# Fitting a helical minibinder to a PTS EIIA domain

The starting design is a 64-residue minibinder that lays its first helix across the target, with its second helix supporting one edge. The target is a PTS EIIA type-1 domain-containing protein from Bacillota.

Target sequence: MLSIFKKKKSKELYAPVVGEAVSLDCVPDQVFASRMMGEGVAFKFEGETICSPCDAEVVLVAKTKHAIGLESNGLEILIHVGLDTVNLNGQGFKLCVKVGDKVKRGESLLKIDRNYMESKNIDLLTPMVITSKDIKLNICEPTKVDLNSIVISLV

Starting design: NSSKKTFKFKIVAYQLLSEFRKHGATEEKLEELYEEMYEAFEETEDEEDMIEQMKELFEKYKNQ

The predicted pose of the binder on its target:
């Protein structure tokens, strides 16, 4: 709800995929499940495209293309596509963006080759975490999502 | 620390901690290694030096 005397930007992060949002507790990797990487949510999905959860700047693309860091008005968002996917050495990933790009919510960041991933028995469960400190977040309950589903909002 | 350095730290930390866990590390040892890597992140300005220190810490813990 906008203030009647000034506009505030509410920060809402949308699902980066069409699929299912699940708790980080469900990630079979204690490093994510323990929240060492940050608070957030993970996604199961069937599509091939990872999209931006908000209007943001691309700050980092991992050398192996499996992870993207976004910044939006001080909010730091890390999307880590799949588990153990650093070991693919960039294979199966196609970047849609580069560092320094400004992206709109829903804009394609990265595409995956699902047939390649399946051939390598990759778990495509994808954590999206907030790496910023001291930010209170509302995290969605586990649910089906599309690119218009809000999954994280700032308190 | 800049957002780029923080993202790089998290990506590398995850990689090293996940490998340490696969080598049988307890949750306590994972937390100890993470805390030392985080100290290196806070104290080191150069990203390459930070990553090298994180790798040295990983090897130290792996050989305990």
């Amino acid at each position: 709800m906008l203030s009647i005397f000034k506009k505030k930007k509410s920060k809402e992060l949308y699902a980066p995929v069409v699929g299912e949002a699940v708790s980080l507790d469900c990630v079979p990797d204690q490093v994510f499940a323990s929240r060492m990487m940050g608070e957030g949510v993970a996604f199961k999905f069937e599509g091939e495209t990872i999209c931006s959860p908000c209007d943001a700047e691309v700050v980092l693309v991992a050398k192996t293309k499996h992870a993207i860091g976004l910044e939006s008005n001080g909010l730091e968002i890390l999307i880590h596509v799949g588990l153990d996917t650093v070991n693919l050495n960039g294979q199966g990933f196609k970047l849609c963006v580069k560092v320094g790009d400004k992206v709109k919510r829903g804009e394609s960041l990265l595409k995956i080759d699902r047939n390649y991933m399946e051939s390598k028995n990759i778990d495509l469960l994808t954590p999206m975490v907030i790496t910023s400190k001291d930010i209170k977040l509302n995290i969605c309950e586990p649910t089906k999502v599309d690119l218009n589903s809000i999954v994280i909002s700032l308190v | 620390n800049s957002s780029k350095k923080t993202f790089k730290f998290k990506i590398v930390a995850y990689q090293l901690l996940s490998e340490f866990r696969k080598h049988g590390a307890t949750e306590e040892k994972l937390e100890e290694l993470y805390e030392e890597m985080y100290e290196a992140f806070e104290e080191t300005e150069d990203e390459e030096d930070m990553i090298e220190q994180m790798k040295e810490l990983f090897e130290k813990y792996k050989n305990q």

Binder F7 and I11 rest on a largely nonpolar patch of the target's strands. Farther along, binder Y14 lies against target V31, F32, M37 and H80, while R21 and K22 reach the target's acidic D29 and D84.

All structures and outcomes here are computed, and none has been checked by experiment. Each candidate is built on and compared with the reference, the best design up to that point.

## The rim and the strand patch

The first candidate is K8H/Y34D. Binder K8 leans on target L60, while Y34 covers target M36 and M37 and hydrogen-bonds to the M36 backbone. The pair is computed to be strongly unfavorable, with no reliable placement on the target. A short, charged aspartate probably makes a poor cover for methionines, though either replacement could be responsible.

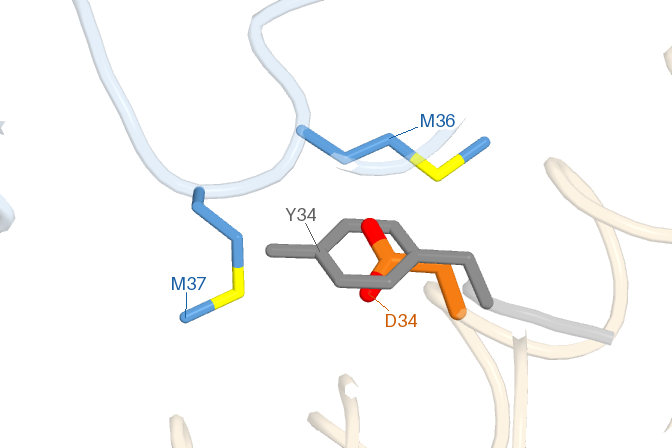
Y34D beside target M36 and M37, with the old side chain gray, the new one orange and target residues blue. Here and below, any dashes link polar atoms that lie close in one sampled model; only those that persist from model to model count as bonds in the text.

In S3K/K10E, binder S3 starts out hydrogen-bonded to target E71 and E76, and K10 touches target M37, T131 and the M36 backbone. The computed result is very unfavorable, and the pose becomes uncertain. Glutamate at position 10 may clash electrostatically with an acidic target surface, but its effect is not isolated.

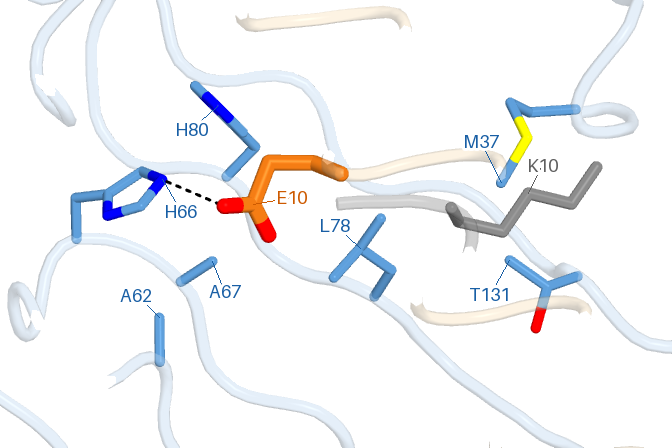
K10E with target M37, H66, L78, H80 and T131.

K60E reverses a charge on the binder's third helix, where the lysine has no lasting target contact. This is computed to be sharply unfavorable. The glutamate also stays clear, while binder R21 and E31 lose packing on target D29 and M36. Local contacts do not explain so large an effect.

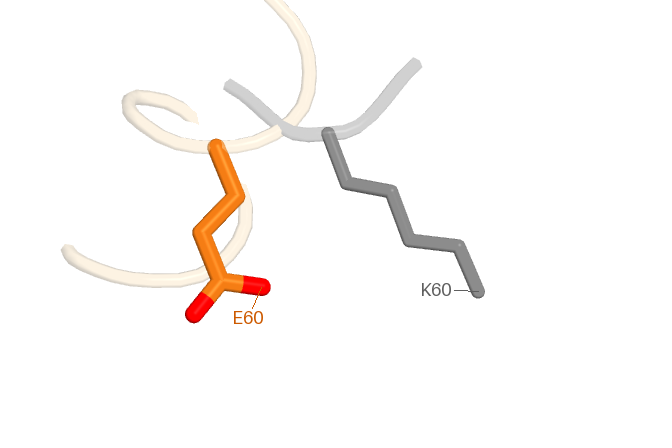
K60E, with no target residue near enough to draw.

F7H/K22R replaces binder F7, which spreads over target V59, L60, G69, L70 and E76 through L78, and K22, which forms a salt bridge with target D84. The candidate comes out strongly unfavorable, without a dependable pose. Arginine keeps the positive charge, so suspicion falls more on the polar histidine in a greasy patch.

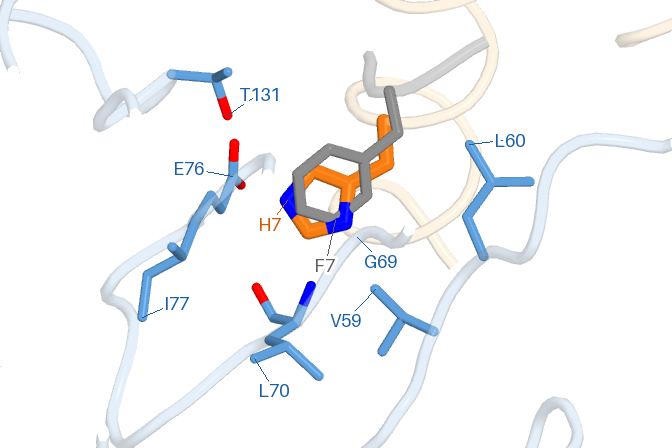
F7H with target V59, L60, G69, L70, E76 and I77.

Next is I11K/R21G. Binder I11 sits on target A67 and L78, and R21 lies along target D29 and Q30, pairing with the aspartate. The combination is computed to be highly unfavorable. K11 only grazes target A62, G21 makes no steady contact, and binder K8, Q15 and E27 lose their packing. Lysine probably suits this nonpolar spot poorly, and glycine may loosen the helix.

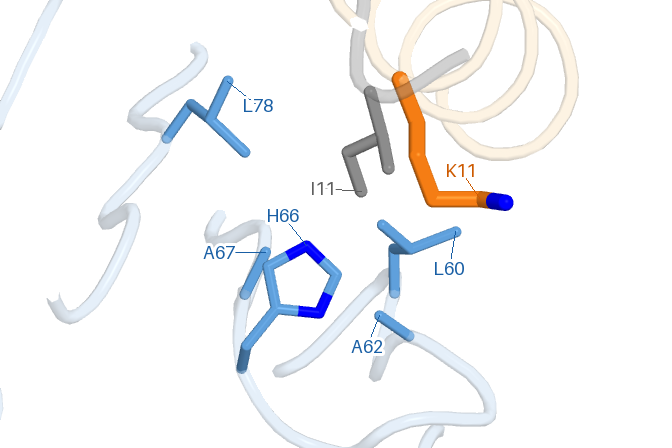
I11K with target L60, A62, H66, A67 and L78.

## The second helix and the edges of the site

E27L changes a binder glutamate that rests against target Q30. It is computed to be favorable and becomes the reference. Leucine keeps that contact, although binder R21 stops packing on target D29. Removing a negative charge near that aspartate may help, as may a nonpolar surface against the glutamine.

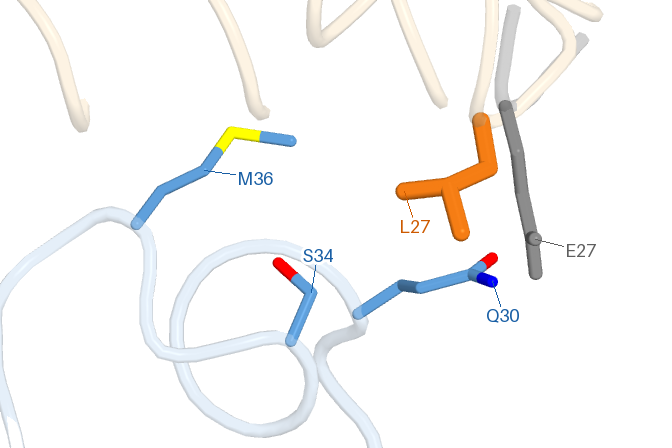
E27L with target Q30, S34 and M36.

E35D shortens a second-helix side chain that has no steady hold on the target. The computed effect is neutral, so the reference stays. Aspartate keeps the charge and likewise makes no contact, and the loss of binder S3's hydrogen bond to target E71 has little apparent cost.

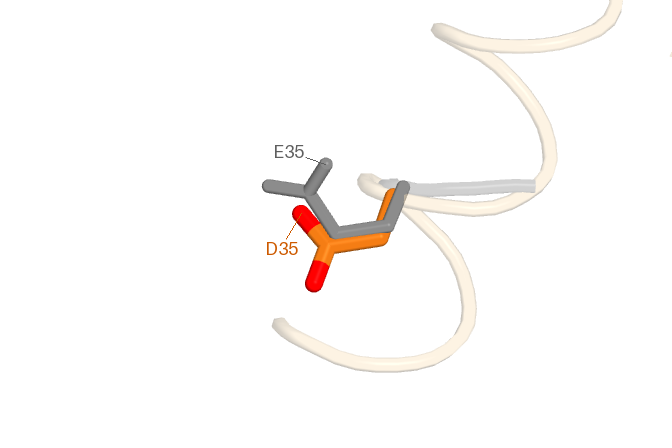
E35D, with no target residue within drawing range.

T6Y/Q15L alters binder T6, which brushes target E76 and T131, and Q15, which rests on target V86. Together they are computed to be strongly unfavorable. Y6 reaches target K133 and hydrogen-bonds to the T131 backbone, and L15 stays on V86, but binder S3 lets go of target E71 and E76. The bulky ring may displace that end of the helix, or position 15 may need a polar tip.

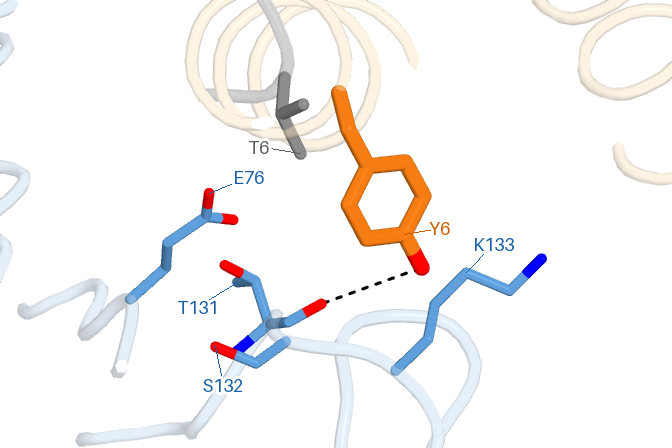
T6Y with target E76, T131, S132 and K133.

## Along the first helix

A13F/Y14F/K22Y/Y34F puts new aromatics at four binder positions. A13 skims target M37, and K22 pairs with target D84. Y14 and Y34 both pack on the target, hydrogen-bonding to its D29 and M36 backbone respectively. The set proves very unfavorable in the computation, with no trustworthy pose. Removing the hydroxyls and the salt bridge while crowding position 13 offers several possible causes.

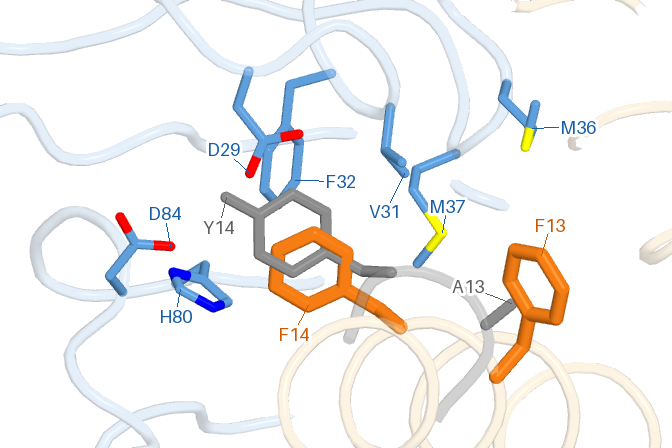
Y14F and A13F with target D29, V31, F32, M36, M37 and H80.

Q15L/K22E changes the binder residues that meet target V86 and D84. This is computed to be heavily unfavorable, and no convincing complex emerges. Glutamate facing aspartate would be expected to repel, but Q15L has already appeared in another poor candidate and may share the blame.

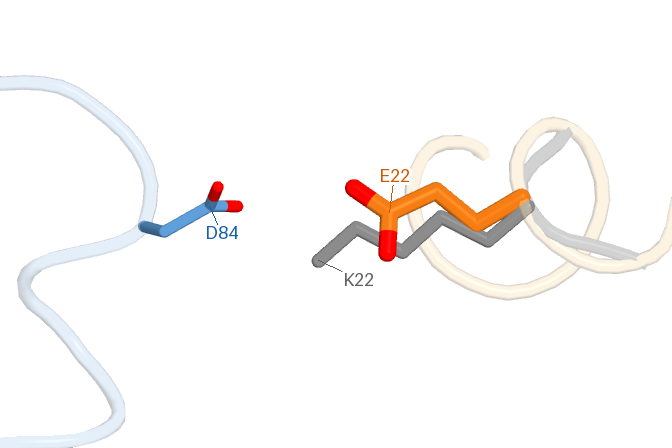
K22E, laid onto the reference pose, beside target D84.

S3R/F7L/L17Y/L27Q spans the interface: binder S3 bonds to target E71 and E76, F7 covers the strand patch, L17 touches target V31, and L27 touches target Q30. The computed outcome is strongly unfavorable. R3 and Q27 make no lasting contact, and L7 no longer reaches target V59, L70 or I77. Y17 adds target M36, but binder K22 loses its salt bridge. Leucine may be too small to stand in for the ring at position 7.

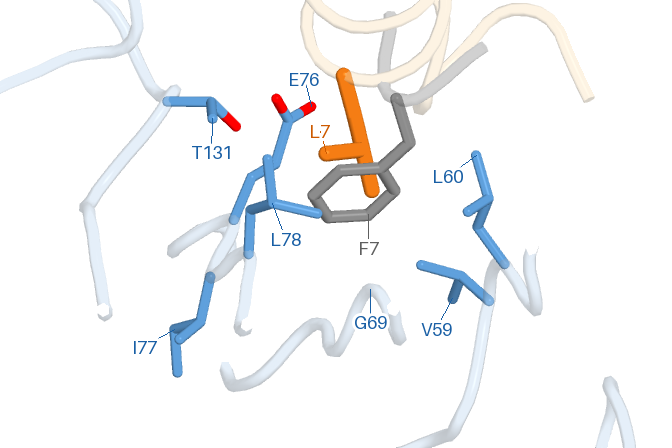
F7L with target V59, L60, G69, E76, I77 and L78.

In I11L/Q15E/E36D/T44V, binder I11 packs on target A67 and L78, Q15 meets target V86, and E36 and T44 have no stable contacts. The candidate is computed to be favorable, and all four replacements carry forward. L11 and E15 keep the same partners, D36 and V44 stay off the target, and binder S3 loses its bond to target E71. A subtly better fit is plausible, but the contacts do not account for the gain.

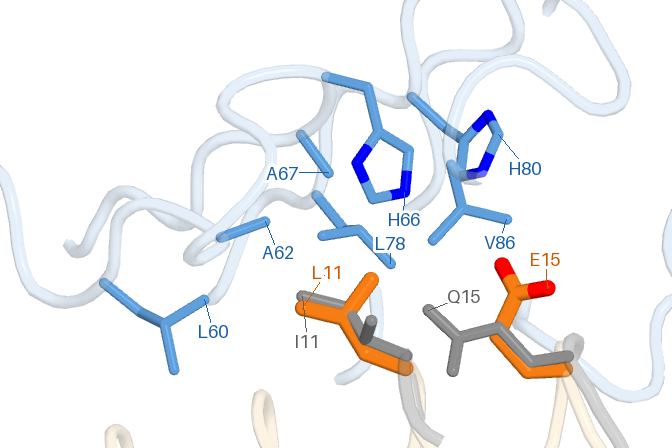
I11L and Q15E with target L60, A62, H66, A67, L78, H80 and V86.

## The flanks and the aromatic anchor

S3Y/K10L/S18T/L27Y follows. Binder S3 bonds to target E76, K10 touches target M37, T131 and the M36 backbone, S18 lightly contacts target D29, V31 and D84, and L27 rests on target Q30. The result is computed to be unfavorable. Both tyrosines spread over more target surface and T18 changes little, but L10 cannot make lysine's hydrogen bond. Binder R21 loses its salt bridge and Y34 its backbone bond, so the added packing may not repay the lost polar contacts.

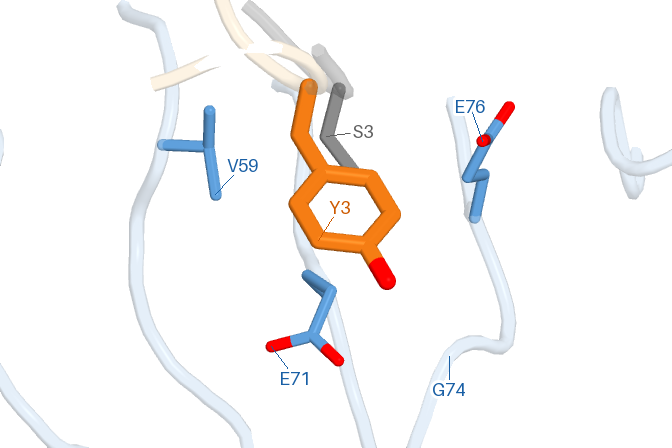
S3Y with target V59, E71, G74 and E76.

F7Q/L17R/L27V/E31Q replaces binder F7 on the strand patch, L17 on target V31, L27 on target Q30, and E31 at the fringe of target M36. It is computed to be severely unfavorable. R17 gains salt bridges to target D29 and D84, V27 keeps its partner, and Q31 settles on M36. Q7 bonds to the target's L70 backbone but uncovers much of the patch, and binder L11 leaves target L78. The lost nonpolar packing probably outweighs the new polar pairs.

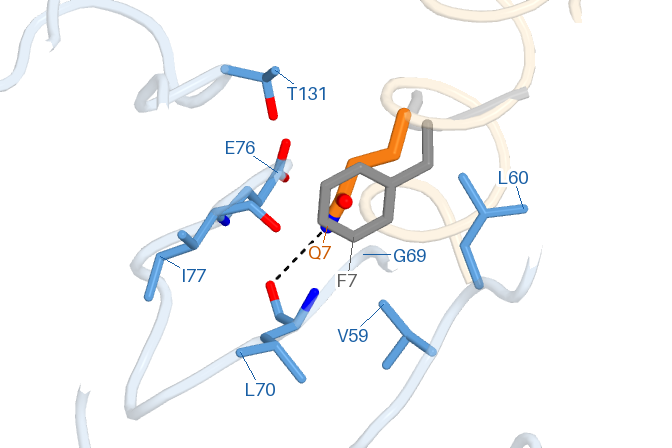
F7Q with target V59, L60, G69, L70, E76 and I77.

F7Y/E15Q/L30F/E42R again changes binder F7, along with E15 on target V86, and L30 and E42, which just reach target M36 and K133 respectively. The computation finds this strongly unfavorable and yields no credible pose. The patch may have no room for a hydroxyl, though the other replacements cloud that reading.

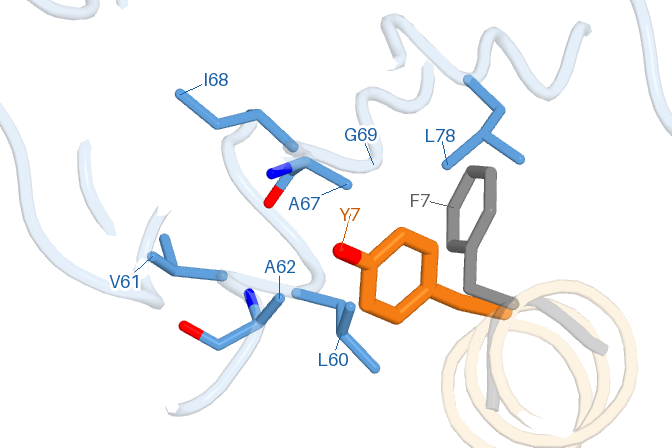
F7Y, overlaid on the reference pose, with target L60, A62, A67, G69 and L78.

## Side chains at the margins

K8L/R21A changes binder K8, now only grazing target L60, and R21, which packs on target D29 and Q30 and forms a salt bridge with D29. The pair is computed to be favorable and becomes the reference. L8 still only grazes L60, and A21 makes no steady contact. Binder L11 gains target L60, E15 bonds to target H66, and K10 moves its backbone bond from target M36 to T131, while S3 releases target E76. The helix may be seated better, and the R21 salt bridge appears dispensable.

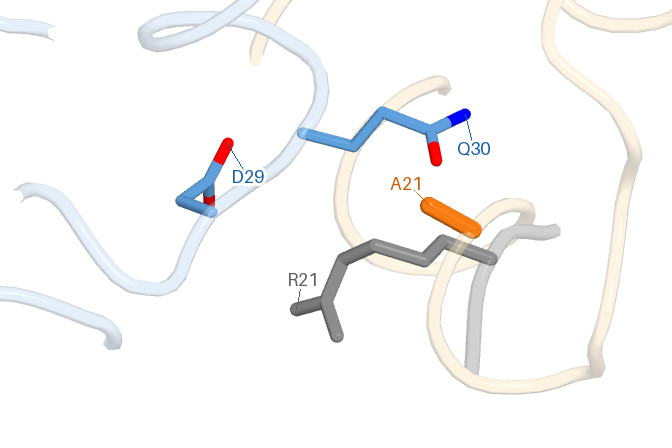
R21A with target D29 and Q30.

S3D/Y34M replaces binder S3, hydrogen-bonded to target E71, and Y34, now packing only on target M36. The pair is computed to be roughly neutral and is not kept. D3 brushes target V59, M34 stays on M36, binder K4 gains target L60, and F7 loses target L78. Position 34 seems able to manage with a nonpolar side chain that has no ring.

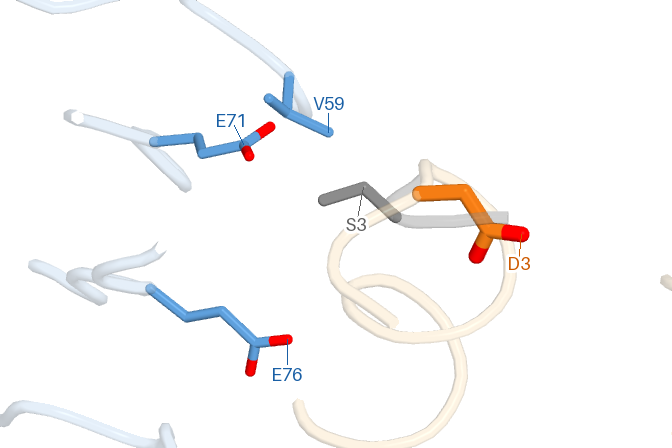
S3D with target V59, E71 and E76.

## What this target wants

The best design carries K8L/I11L/Q15E/R21A/E27L/E36D/T44V. It is computed to be much more favorable than the start, with a confidently predicted interface.

Final design: NSSKKTFLFKLVAYELLSEFAKHGATLEKLEELYEDMYEAFEEVEDEEDMIEQMKELFEKYKNQ

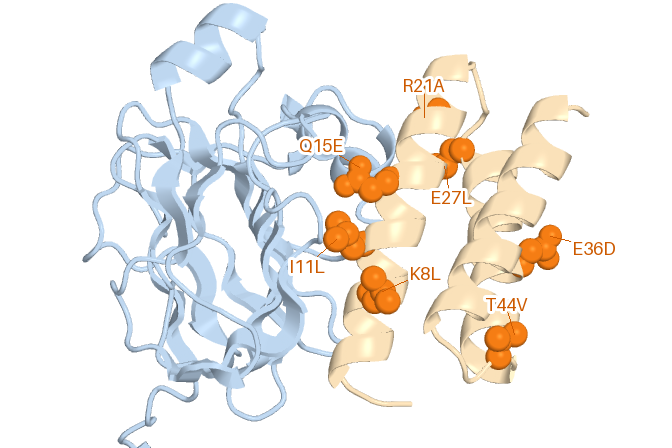
The final complex, target pale blue and binder pale orange, with side chains that differ from the start as orange spheres.

The predictions favor a nonpolar center: binder F7 on the strand patch, L11 on target L60, A62 and A67, and Y14 against target V31, F32, M37 and H80, its hydroxyl reaching D29. Every candidate that replaces F7 fares much worse, though each also carries other replacements.

Around that center, they favor specific polar partners. Binder K10 pairs with target E76 and the T131 backbone, E15 with target H66 and H80, S18 with target D29, and K22 with target D84. Nonpolar side chains suit binder position 17, over target V31, and positions 30 and 34, over target M36. Leucine at 27 is the only replacement favorable in isolation, although binder L30 holds target Q30 in the final model.

The predictions argue against polar or smaller residues at binder position 7, lysine at 11, and acids at 10 or 22, all inferred from combined replacements. They also warn against trading central packing for extra rim contacts, or assuming that a distant charge reversal such as K60E is harmless.